# Redesigning a nanobody against Crl

The target is the sigma factor-binding protein Crl from Pseudaeromonas.

Target sequence: MSAMHPNGRHTQDAFMQLGPYLRPEQSDSQRYFFDCLEVCLNLKHEPELREFWGWWLELTPCDSGFAMKSEFGLFSKEGIWEACTPPAKHKAALGASRQQFLGRLEALLTKWQMALVESRPAPASQPDEQPSAEPA

Starting nanobody: QVQLVESGGGLVQAGGSLRLSCVVSGSVSGNTELGWYRQAPGKQRELVAAIININNIEYVDSVKGRFTISKDNAKKTVYLQMNSLKPEDTADYFCNLAQYYSGKFTVWGQGTQVTVSS

Here is the predicted structure of the unmutated complex.
């Protein structure tokens, strides 16, 4: 729990109101994980086997607010993010989707007098269960 | 913990209409795909319509222009409006909720029968 941040439940509730993207079971007071499954590659398959082009976004608390890391990629049938470049035909939709989310996030953090800073490589996210965060 | 209960099926004449409802109970968050599927006797279950995300709705070609999927977030209910029904639409209709995380999760309803008489 950061010194300037709301408690973990309050933060999670507010992040859930930004859209359907927060993953509560992959989030806690030290890390908030969001993702969006935008384009289904194989809609004819059973839901359990579907794969999606989309994006994920991770927030970690820092002194000024939150550090952010995000990537577009493939959500595989194994249920993990893979670092794959989406086809060009989907980039506009994926970008618009993430930008709309970022706009809401930035507005919320501004109300909290917090900054959203890009995480490059300073916060040094631990290489834990982020399968798509380690593409070479 | 998440349960889906379908209703609204029944017997209807060809050309008629039905509205199916699927009430979602339990706590749901994140990327949630909601959909209607159908299975005729002796056939494999097939997609009818799905809400992939907030603004992406897909239909199988055979129902485009006749069926409309929608949701009411306040009532936690997904609807399938079926117009211009044909005998080949006769099937059990199932609601599905899928949440996609690092551990995929799907739930199926019990189904509601739609019978279209000619």

All structures and binding changes here are computed predictions, not measurements.

## Step 1: N31->Y + E58->R

Is this variant better than the starting nanobody, worse, or tied?

Prediction: Tied. The binder's N31 (numbered sequentially along the chain), in CDR1, hydrogen-bonds to Crl's R23 and D35, whereas tyrosine finds no steady partner. In CDR2, arginine mostly loses E58's contact with Crl's L43. These losses leave the tie unexplained, and the starting design stays.

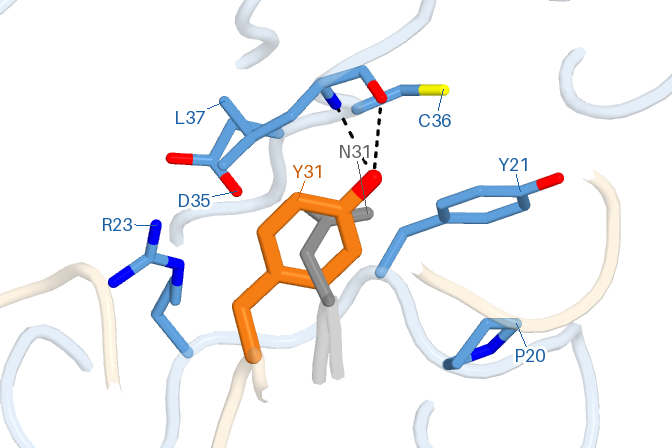
N31->Y near Crl's R23, D35 and L37, with the old side chain gray, the new one orange and target residues blue. These views use one predicted model apiece and draw its polar contacts as dashes; only those that persist from model to model count as bonds in the text.

## Step 2: N53->D + Y100->K

Does this pair bind more tightly or more loosely?

Prediction: About as well, so it is dropped. Aspartate in CDR2 loses hydrogen bonds to Crl's L37 and E38. In CDR3, lysine still lies against Crl's L37, F52 and F75, its hydrocarbon stem perhaps standing in for the ring.

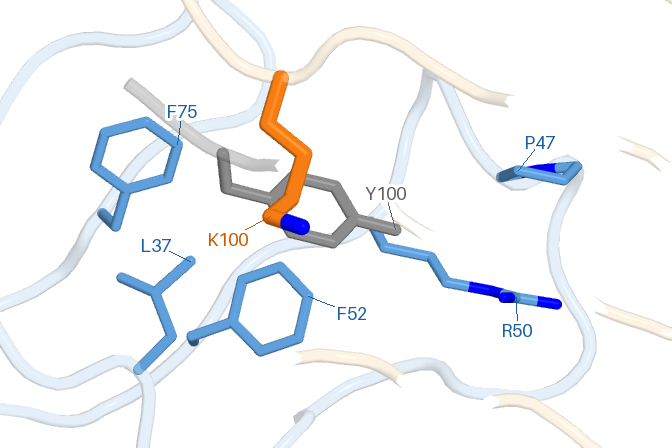
Y100->K near Crl's L37, F52 and F75.

## Step 3: N31->R + K104->Y

Are these replacements harmful or helpful?

Prediction: Neither, apparently, and neither is kept. Arginine trades N31's hydrogen bonds for contact with Crl's P20. Tyrosine in CDR3 gives up lysine's bonds to the target backbone but rests against E48 and K77 there.

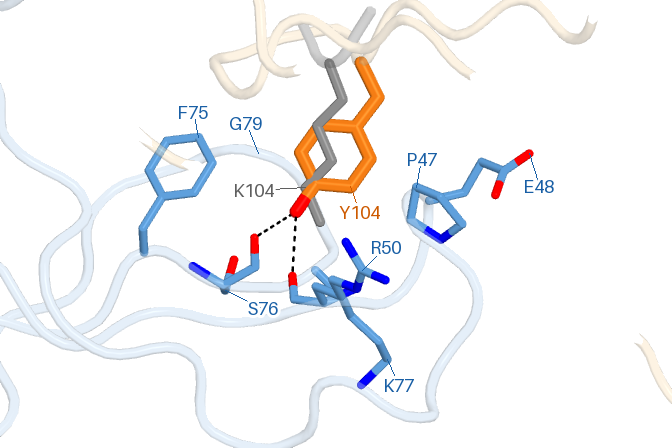
K104->Y near Crl's E48, R50 and K77.

## Step 4: Y100->N + K104->R

What happens to binding in this variant?

Prediction: It likely stays put, and so does the design. Asparagine still touches Crl's L37 and F75 but loses P47 and F52. Arginine, another positively charged donor, preserves lysine's hydrogen bonds to the target backbone.

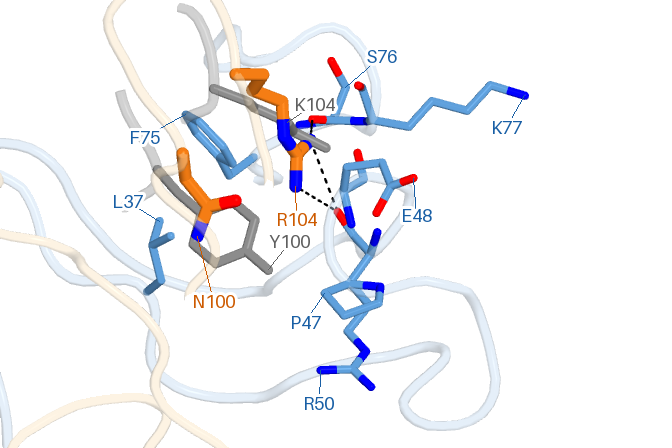
Y100->N + K104->R near Crl's L37, E48, F75 and K77.

## Step 5: A98->R + G103->Y

Claim: this variant beats the best design so far. Agree or disagree?

Prediction: Disagree; it binds worse. The small CDR3 originals only graze Crl's P47 and G79. Bulky side chains may not fit, but the variant cannot be placed reliably enough to tell.

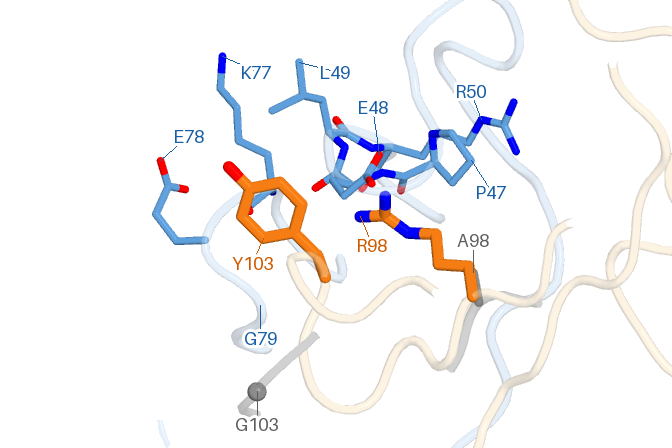
A98->R + G103->Y laid onto the earlier design's pose, near Crl's P47, E48 and G79.

## Step 6: G30->E + S102->V

Which tag fits this pair: better, worse or tie?

Prediction: Tie, so it is set aside. Glutamate in CDR1 makes no lasting contact. Valine in CDR3 gains a hydrogen bond to Crl's G79, though between backbones rather than through its side chain.

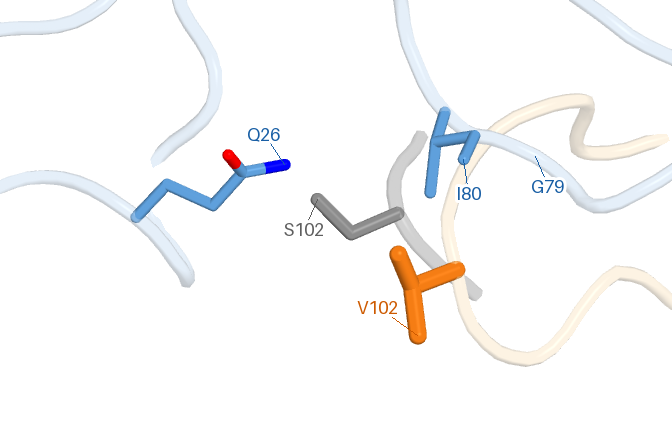
S102->V near Crl's Q26, G79 and I80.

## Step 7: I52->V

Would you expect tighter or looser binding?

Prediction: Neither, and isoleucine stays. Valine is one carbon smaller, yet maintains this CDR2 position's hydrophobic contact with Crl's own F52.

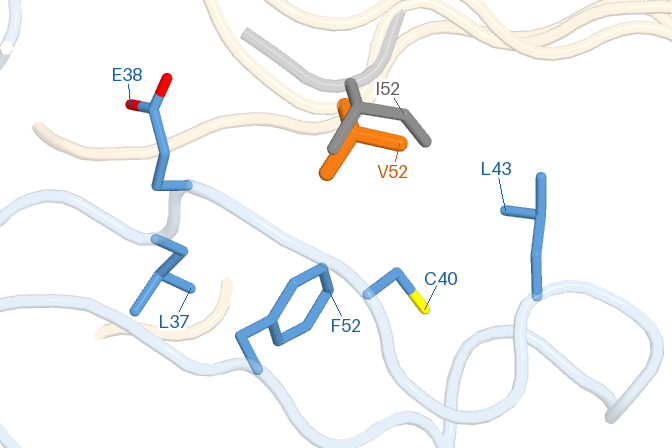
I52->V near Crl's L37, L43 and F52.

## Step 8: N31->Q + I52->F

Does this pair harm or help?

Prediction: It apparently helps, and both replacements carry forward. The longer glutamine leaves Crl's R23, nestles against P20 and C36, and hydrogen-bonds to the backbone of D35 and L37. Phenylalanine reaches Crl's L43 as well as F52, covering more hydrophobic surface. Either replacement could account for the gain.

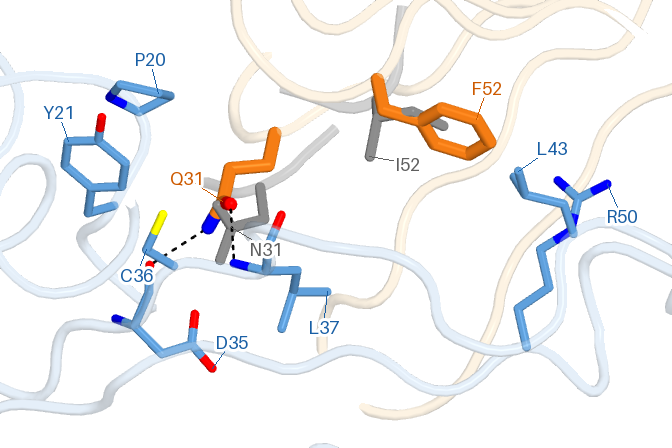
N31->Q + I52->F near Crl's P20, D35, C36, L37 and L43.

## Step 9: S29->H + F105->L

Where does binding go with these two added?

Prediction: It likely goes up sharply, and both are kept. Serine in CDR1 has no stable partner, while histidine lies against Crl's M16, P20 and P24 and hydrogen-bonds to the L22 backbone. A polar ring seems suited to this mix of nonpolar side chains and accessible backbone. CDR3 position 105 makes no steady contact either way, so histidine is the likelier cause, though it is not tested alone.

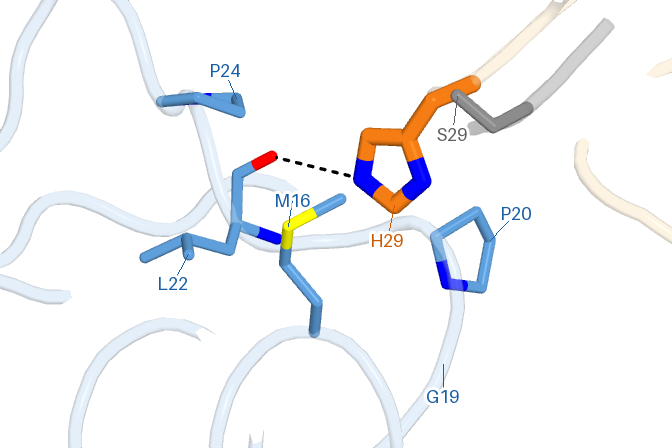
S29->H near Crl's M16, P20, L22 and P24.

## Step 10: G30->F + Y100->Q

Would you agree that this pair improves on the best design so far?

Prediction: Disagree; it binds far worse. Phenylalanine, like glycine, only brushes Crl's P20. Glutamine loses tyrosine's contact with Crl's R50 and its bond to the P47 backbone. The binder's H29 also loses its hold on Crl's P20 and L22, perhaps because its loop needs glycine's flexibility.

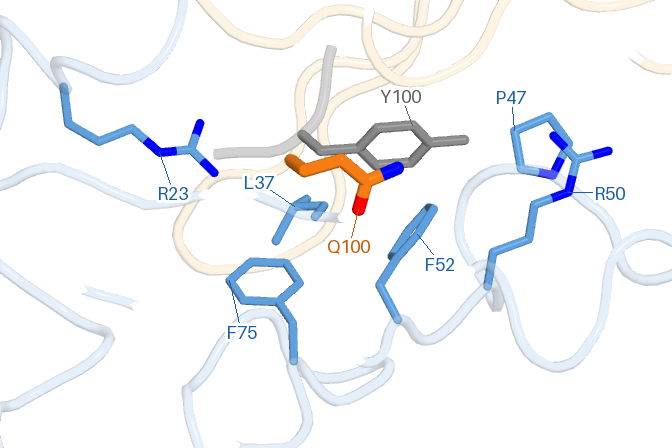
Y100->Q near Crl's L37, P47, R50 and F52.

## Step 11: E33->V

Better, worse or tie?

Prediction: Better, and valine carries forward. This CDR1 position exchanges a salt bridge with Crl's R50 for packing against L43, R50 and F52, suggesting that the patch prefers a nonpolar partner. The nanobody also shifts, bringing its L47 against Crl's K44 and its A50 against Crl's L43.

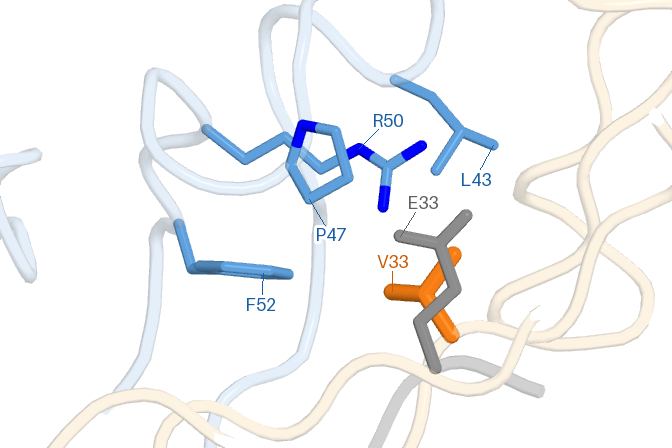
E33->V near Crl's L43, R50 and F52.

## Step 12: Y101->E

Does this variant hold Crl more tightly or more loosely than the best design so far?

Prediction: More loosely, unfortunately. The CDR3 tyrosine lies along Crl's R23, P24 and E25, while glutamate hardly reaches R23. Losing the ring's broad surface probably matters.

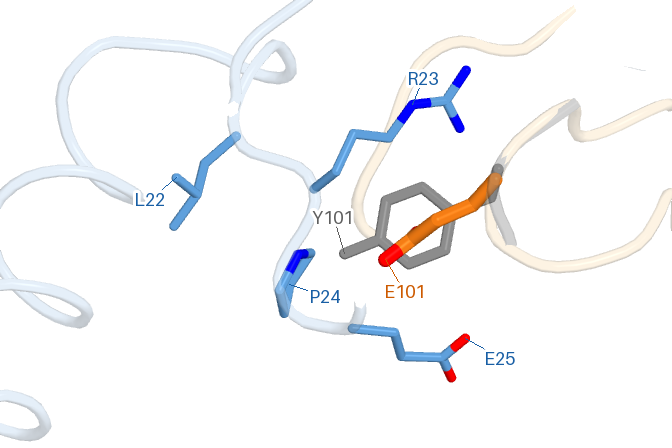
Y101->E near Crl's R23, P24 and E25.

## Step 13: I54->P

Is proline here harmful or helpful?

Prediction: Neither, apparently, so isoleucine remains. In the current pose neither residue steadily touches Crl, which may explain the tolerance at this CDR2 position.

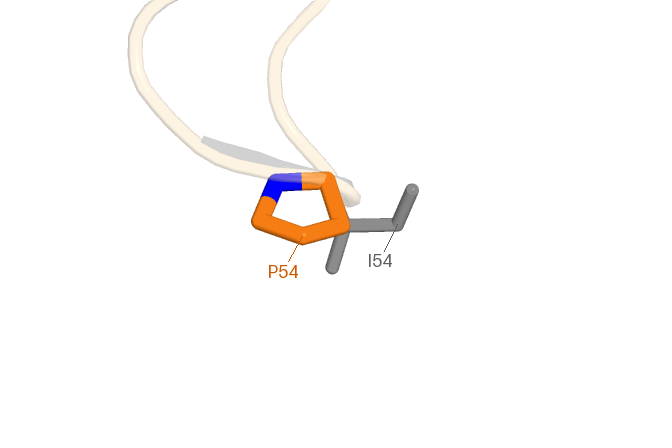
I54->P, with no target residue close enough to draw.

## Step 14: Y101->E + S102->T

What does this pair do to binding?

Prediction: It likely goes down. Glutamate now forms a salt bridge with Crl's R23 but again lacks tyrosine's contacts with P24 and E25. Threonine loses serine's hydrogen bond to Crl's E25. The charge pair seems too little compensation.

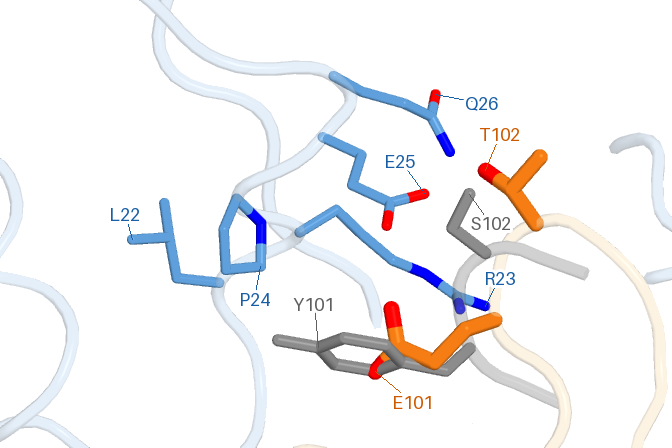
Y101->E + S102->T near Crl's R23, P24 and E25.

## Step 15: Q31->R + Y100->W

Claim: this variant outdoes the best design so far. Agree or disagree?

Prediction: Disagree; it binds far worse. Arginine retains only packing against Crl's L37, losing the backbone bond. Tryptophan touches Crl's F52, F75 and G79 but loses the hydrogen bonds to R23, P47 and R50. Both larger residues may fit poorly, and their effects cannot be separated.

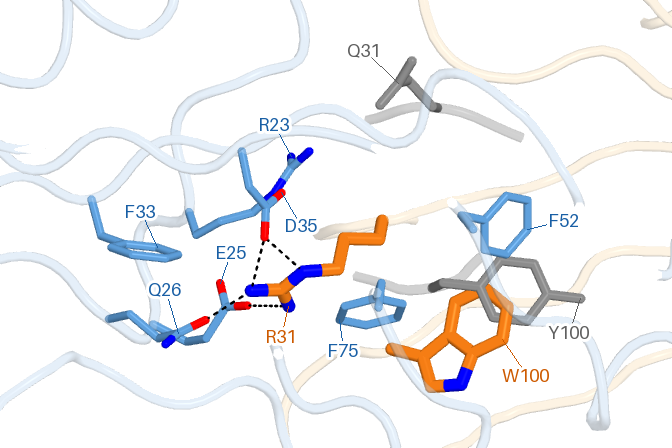
Q31->R + Y100->W near Crl's R23, D35, F52 and F75.

## Step 16: T32->V

How would you tag this replacement: better, worse or tie?

Prediction: Tie, and threonine stays. The two side chains have similar shapes, and neither engages Crl consistently from this CDR1 position.

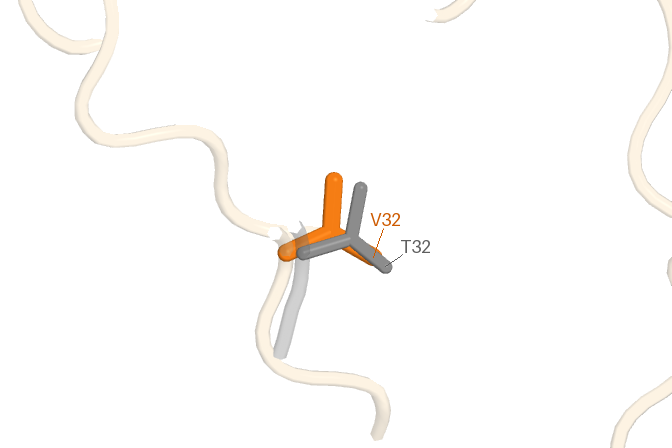
T32->V, with no target residue near enough to show.

## Step 17: A50->P + E58->D

Is binding tighter or looser with this CDR2 pair?

Prediction: Looser. Proline preserves alanine's contact with Crl's L43. The shorter aspartate loses L43 and forms a salt bridge with Crl's K44, while the binder's framework D61 loses its own. The bridge may simply change hands, and proline may strain the backbone.

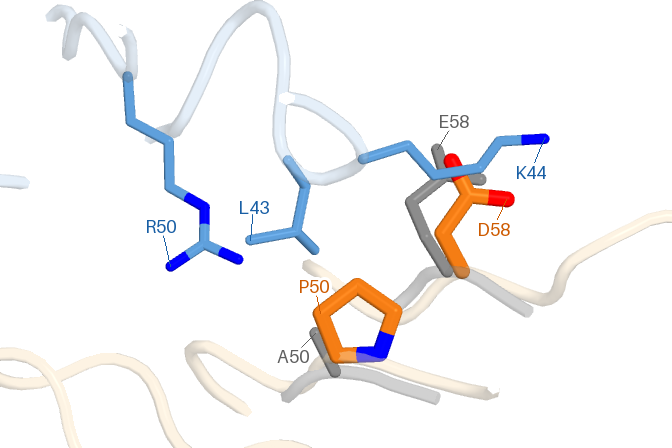
A50->P + E58->D near Crl's L43, K44 and R50.

## What Crl wants from a binder

The best design overall comes from step 11 and carries S29->H + N31->Q + E33->V + I52->F + F105->L. It is predicted to bind far better than the start, with a confidently modelled interface.

Final nanobody: QVQLVESGGGLVQAGGSLRLSCVVSGSVHGQTVLGWYRQAPGKQRELVAAIFNINNIEYVDSVKGRFTISKDNAKKTVYLQMNSLKPEDTADYFCNLAQYYSGKLTVWGQGTQVTVSS

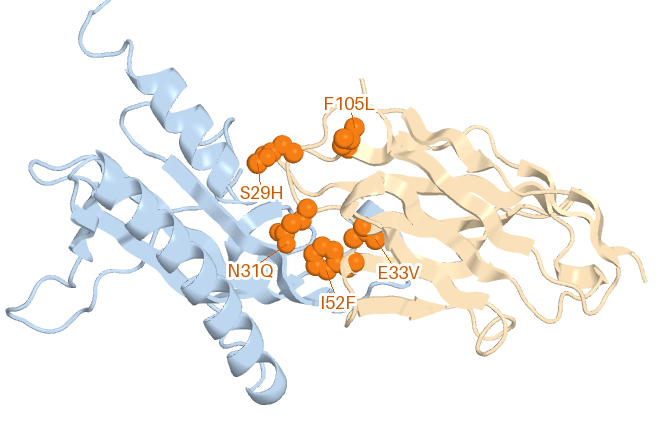
The final complex, with Crl pale blue, the nanobody pale orange and the changed side chains as orange spheres.

The predictions favor side chains that combine packing with hydrogen bonds to Crl's backbone: histidine at binder position 29, by Crl's M16, P20 and L22, and glutamine at 31, by Crl's C36 and L37. They also favor nonpolar residues facing Crl's L37, L43 and F52, with valine at binder position 33 and phenylalanine at 52. Of these gains, only valine's is isolated.

In CDR3, they favor tyrosine at 100 against Crl's P47, R50 and F52, and tyrosine at 101 with serine at 102 along Crl's R23 to E25. Position 100 tolerates lysine or asparagine in early pairs, but both later pairs that replace it fare far worse.

The predictions argue against enlarging binder positions 98 and 103 together, and against giving up packing for a salt bridge: variants with new bridges to Crl's R23 or K44 fare worse, while trading the R50 bridge for packing helps.